# Side-chain swaps in a minibinder against a Rhodothermus BON domain

The target was a BON domain-containing protein from Rhodothermus, or possibly one domain of it. Its site comprised a helix, several strands and adjoining loops, and was faced by the two helices of an 88-residue minibinder.

Target sequence: MTLGHSPSPSHTASDHALALRLARVLEQIPACAIHVYVVEGHVTLCGRVASEDVLTQLLERVRTTPGVRSVKSSVHVLSTTPPISPLGI

Starting binder: HEEEPAEEEEIAELIELLAELRYLRNQIRRLRRFLRSQIRELRYGNLSREERRQEREMIRDAREFLRQIMRHYRRLLRRYRRRAAAAQ

This is the structural model for those sequences.
Amino acid sequence: MTLGHSPSPSHTASDHALALRLARVLEQIPACAIHVYVVEGHVTLCGRVASEDVLTQLLERVRTTPGVRSVKSSVHVLSTTPPISPLGI
Amino acid sequence: HEEEPAEEEEIAELIELLAELRYLRNQIRRLRRFLRSQIRELRYGNLSREERRQEREMIRDAREFLRQIMRHYRRLLRRYRRRAAAAQ
């Protein structure tokens, strides 16, 4: 990758800059309990969201953020609410 | 101080490497904190069977990503050390 050996000046492909862009994206998506981790443009999302609509919005916004090379999601939606099911375990 | 522009660029690259290493160290700390909280939820949370399966999957994926970040961090640290030694 080009991170530590960038020719010099305005190389802005650092993970830090991408993380800041993603933080602004997450601020636009309310009520998310999401953690974002970035390495070399590869983004991992971990956490929980309340609905499929929020998850779809989140993934779309993250995938289209400049600098994102890939997205791996470990975000779970706990909205499969058939009424209270006693079949847990 | 001839060659000063080239030396200034070398120093700037070392500073950028340090900033990236610090960023990665922060990400590692955050991911470890997330892992600890999810492991506590798996052990002590009142989770349904489906929720337990989802929690285990999340923990597995986060652990694999932590391994990737650690590998990257170690590579960058070695590069930094080589460049810092050569600049002395």

All structures and binding effects described here were computed, and none was measured. Each mutant carried swaps in the binder and was compared with the reference, the best design up to that point.

## L31F

L31, in the binder's first helix, rested against target Y37. After L31F, the binder was predicted to bind more loosely. The mutant could not be placed with confidence, perhaps because the bulkier ring did not fit beside Y37.

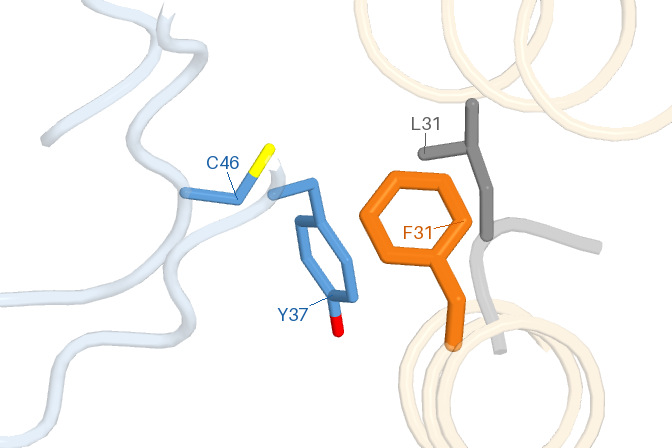
L31F near target Y37 and C46, with the old side chain gray, the new one orange and target residues blue. Dashes in these pictures mark polar contacts in a single prediction; the text counts only contacts that most of the models share.

## R49F

R49, in the second helix, made no lasting contact with the target. R49F left predicted binding essentially unchanged. The phenylalanine found no partner either.

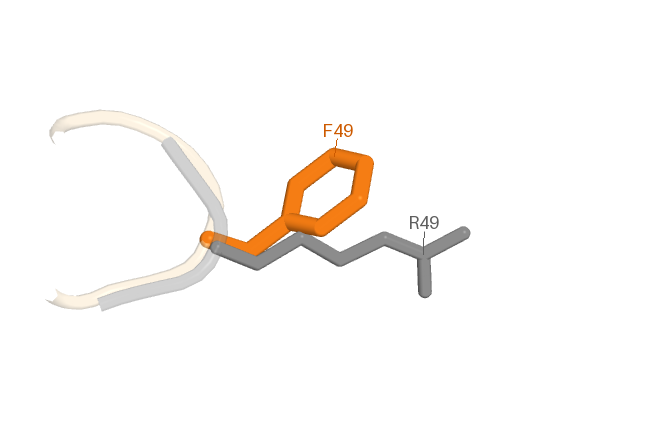
R49F, with the old binder overlaid on the new pose and no target residue close enough to draw.

## R49E

R49E reversed the charge of the same unengaged arginine. Predicted binding was again about the same. Glutamate also formed no stable contact, suggesting that this position lay outside the interface.

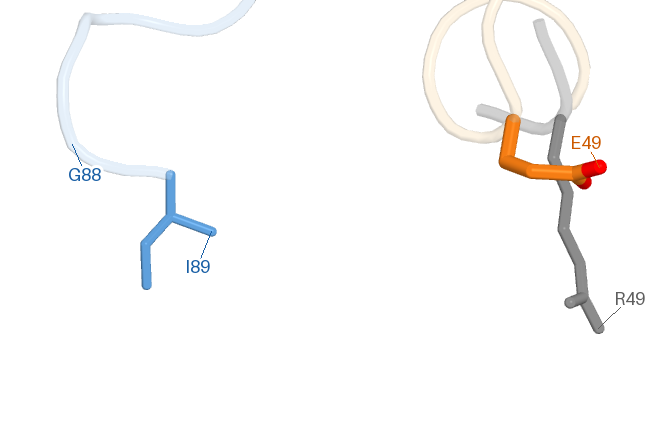
R49E with target G88 and I89.

## Y23F and H72V

Y23, in the first helix, lay against target D15, H16 and A19 and hydrogen-bonded to the V38 backbone. H72, in the second, touched target V39 and E40 and hydrogen-bonded to E40. Introducing Y23F and H72V greatly increased predicted affinity, and this mutant became the reference.

Both new residues kept their packing partners but gave up the hydrogen bonds. The pose shifted: binder R30 gained contact with target Y37 and a hydrogen bond to the V36 backbone, binder D61 formed a salt bridge with target K72, and binder M58 left target G47. Less polar side chains may have let the helices settle better, but neither swap could be credited alone.

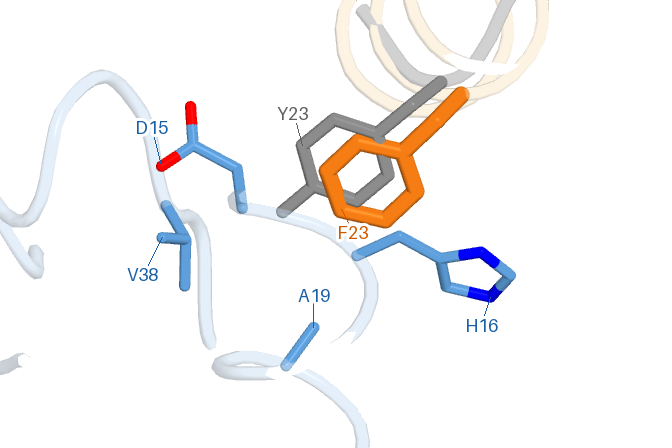
Y23F with target D15, H16, A19 and V38.

## F23S

F23 covered target D15, H16 and A19. Under F23S, predicted affinity fell sharply. Serine reached only H16, and binder F65 lost a contact with target H42. The small polar side chain probably left much of the patch uncovered.

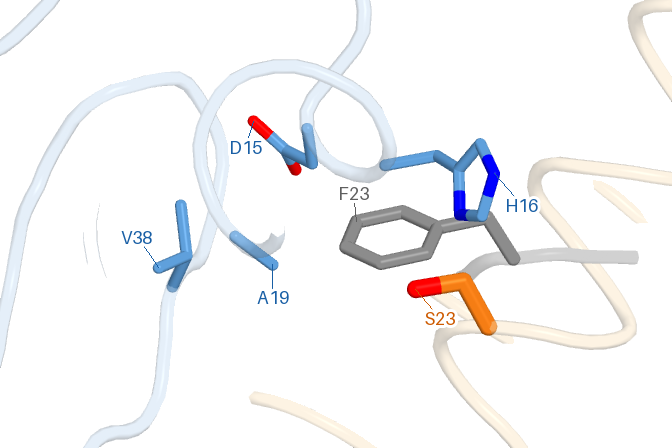
F23S with target D15, H16, A19 and V38.

## F23M

F23M placed a flexible, nonpolar chain where the ring had met the target helix. This binder was a much weaker predicted hit than the reference. No reliable pose emerged, suggesting that hydrophobicity alone could not replace a flat ring.

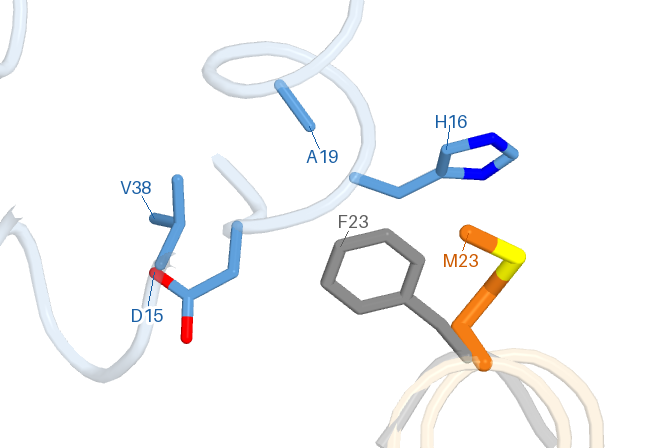
F23M, overlaid on the earlier pose, with target D15, H16, A19 and V38.

## F23W

F23W enlarged the ring that lay on target D15, H16 and A19. After this swap, the binder was expected to bind far more loosely. Its placement was uncertain, and the indole may have been too large for the space.

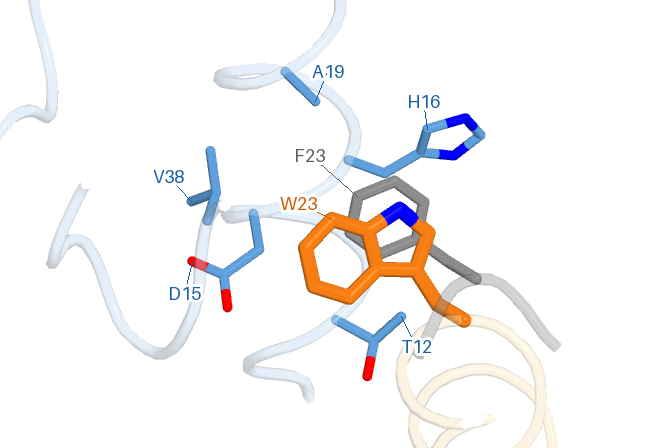
F23W with target T12, D15, H16, A19 and V38.

## V72M

Binder V72 sat against target V39 and E40. V72M greatly weakened predicted binding. The complex could not be modelled confidently; a long, flexible chain plausibly fitted less well than compact valine.

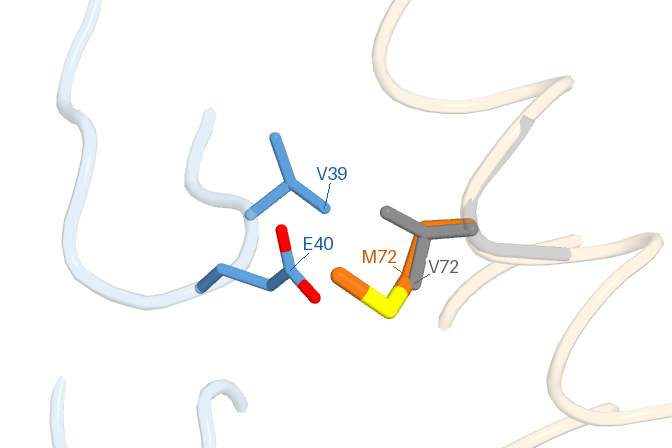
V72M, overlaid on the earlier pose, with target V39 and E40.

## F23I

F23I exchanged the ring on the target helix for a branched aliphatic group. Predicted binding was much reduced, and no dependable pose was found. Together, the swaps of F23 suggested a need for both the size and the flat shape of phenylalanine.

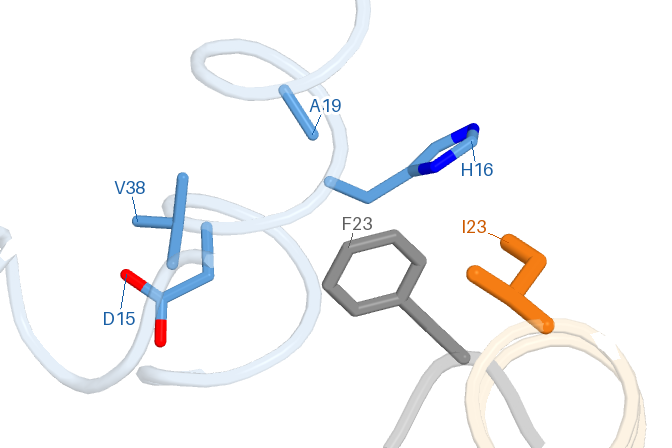
F23I with target D15, H16, A19 and V38.

## E20W and F34I

In the first helix, E20 only grazed target S10, S14 and D15, while F34 lay on target H35 and C46. Introducing E20W and F34I markedly decreased predicted affinity. The mutant had no well-defined pose. Added bulk at 20, loss of the ring at 34, or both could have been responsible.

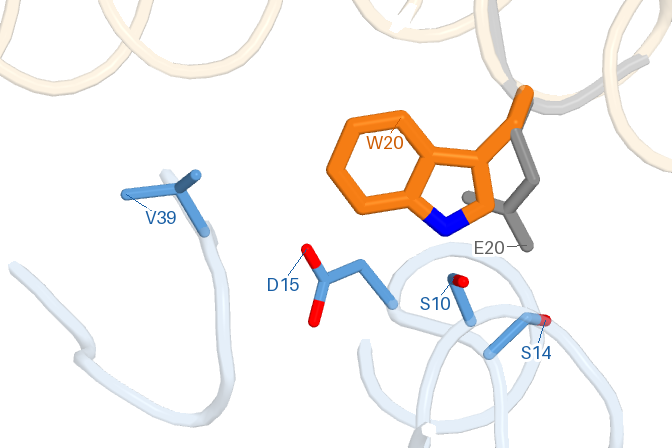
E20W, overlaid on the earlier pose, with target S10, S14, D15 and V39.

## R30W

R30, in the first helix, hydrogen-bonded to the backbone of target V36 and leaned on Y37. Under R30W, computed affinity dropped steeply. No confident placement remained. Tryptophan probably could not reproduce the way arginine reached the strand backbone while lying along the tyrosine.

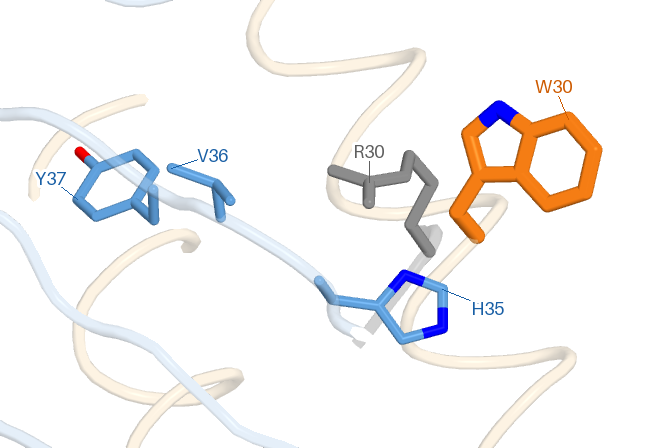
R30W with target H35, V36 and Y37.

## L31A

L31 still rested on target Y37. The binder with L31A was a stronger predicted hit and became the reference. Alanine kept the Y37 contact, although binder D61 lost its salt bridge to target K72 and binder F65 lost contact with target H42 and T44. These losses did not explain the gain, but the earlier L31F result also suggested that space beside Y37 was tight.

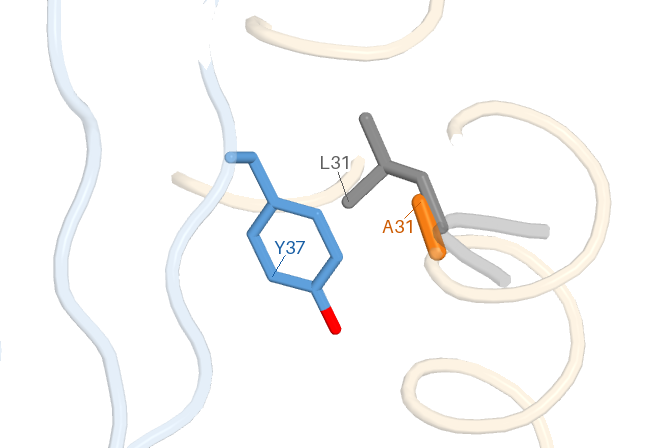
L31A with target Y37.

## E57L

E57, in the second helix, hydrogen-bonded to target H76. E57L severely weakened modelled binding. Leucine made no persistent contact, and binder E20 came away from target T12. Losing the polar partner for H76 was the likely cause.

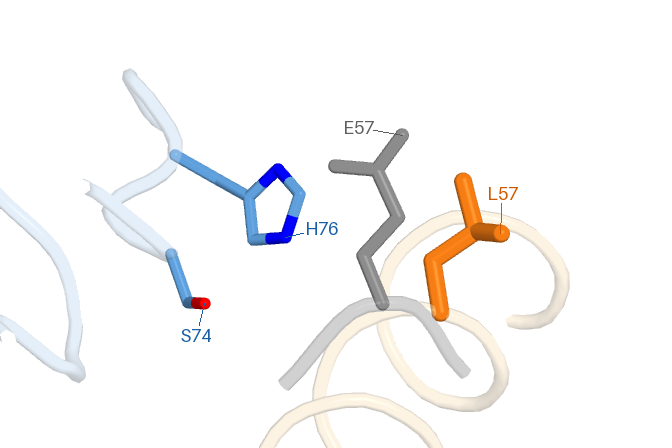
E57L with target S74 and H76.

## D61E

D61, one turn further along, touched target K72 and hydrogen-bonded to S74. Predicted binding after D61E was reduced. Glutamate kept the K72 contact and added a salt bridge to it, and binder E57 gained contact with target S74, but the hydrogen bond from 61 to S74 disappeared. The longer chain apparently traded that bond for a less useful charge pair.

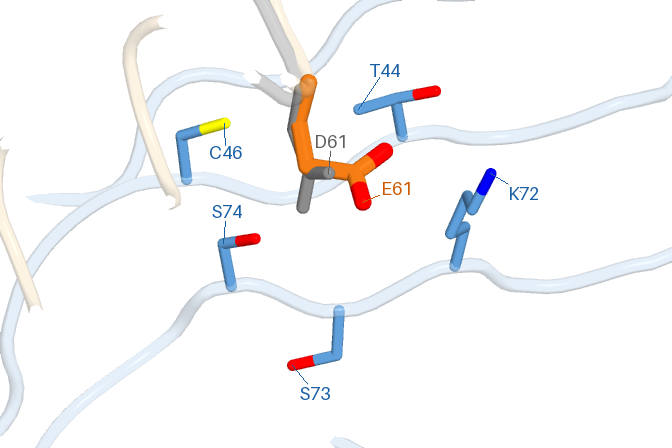
D61E with target T44, C46, K72, S73 and S74.

## E2Q

E2, in the binder's N-terminal loop, had no regular target partner. Introducing E2Q left predicted affinity about the same. Glutamine was equally unengaged, so the charge there seemed unimportant.

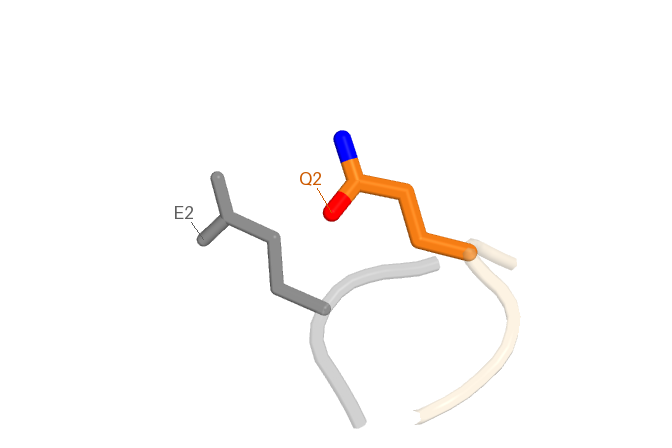
E2Q, with the old binder overlaid on the new pose and no target residue close enough to draw.

## E20L

In the current reference, E20 lay on target T12 and A13 and hydrogen-bonded to the A13 backbone. Under E20L, predicted affinity rose, and the mutant became the reference. Leucine gave up the hydrogen bond, kept both packing contacts and reached target P9, which binder L17, L76 and R79 now also touched. A nonpolar side chain probably helped gather a small hydrophobic cluster around the proline.

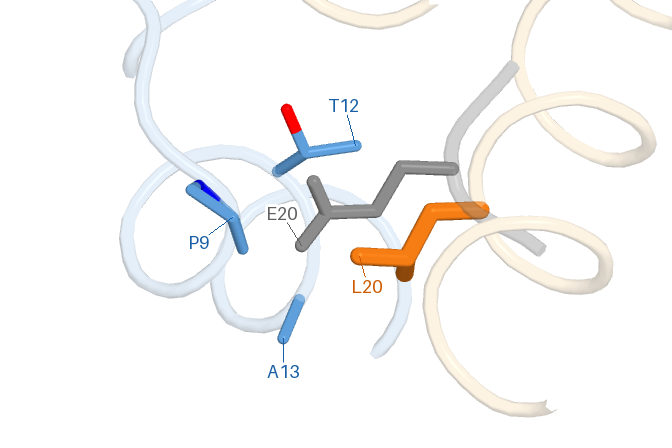
E20L with target P9, T12 and A13.

## D61N

D61 still touched target K72 and hydrogen-bonded to S74. The binder with D61N was a predicted hit comparable to the reference. Asparagine preserved both interactions, though binder M58 lost contact with target C46. Taken with D61E, this suggested that length and the S74 bond mattered more than charge.

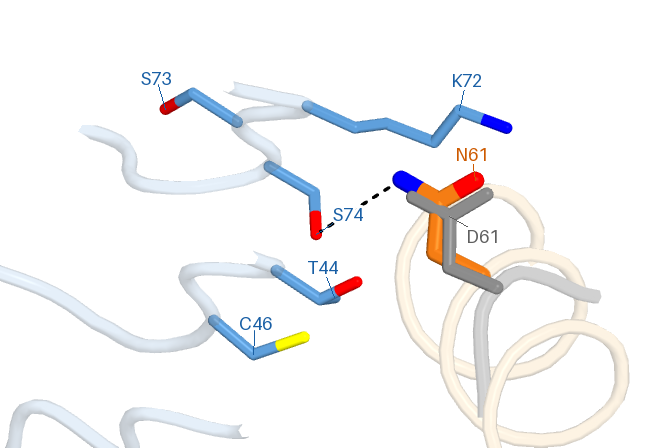
D61N with target T44, C46, K72, S73 and S74.

## E16I

E16, in the first helix, had no sustained target contact. After E16I, the binder was expected to bind much as before. Isoleucine made none either, so its hydrophobic surface presumably went unused.

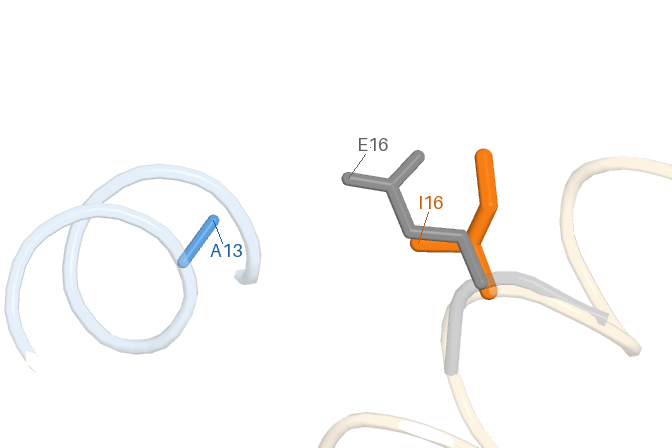
E16I with target A13.

## The resulting design

The best design carried E20L, Y23F, L31A and H72V. It was predicted to bind far better than the starting binder, with a confidently modelled interface.

Final binder: HEEEPAEEEEIAELIELLALLRFLRNQIRRARRFLRSQIRELRYGNLSREERRQEREMIRDAREFLRQIMRVYRRLLRRYRRRAAAAQ

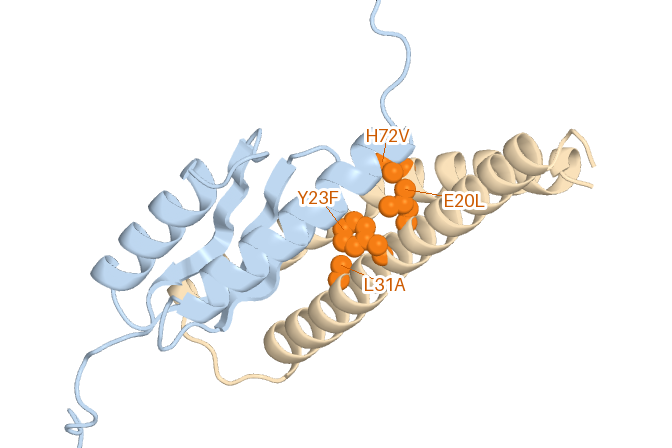
The final complex, with the target pale blue, the binder pale orange and side chains that differ from the start as orange spheres.

## What the predictions favored

Against the target helix, the predictions favored phenylalanine at binder position 23, over D15, H16 and A19, and leucine at 20, beside P9, T12 and A13. Along the strand carrying target Y37, they favored arginine at 30 for the V36 backbone and a small residue at 31. Compact valine at 72 suited target V39 and E40. Binder F34 and F65 also covered the strands, although neither was varied alone.

The polar part of the site called for hydrogen-bonding partners: glutamate at binder 57 for target H76, and a short aspartate or asparagine at 61 for target S74.

The swaps to avoid were those that added bulk at 30 or 31, lengthened 61 or 72, put leucine at 57, or replaced F23 with a smaller, aliphatic or larger residue. Binder positions 2, 16 and 49 tolerated the swaps tried but offered no predicted gain.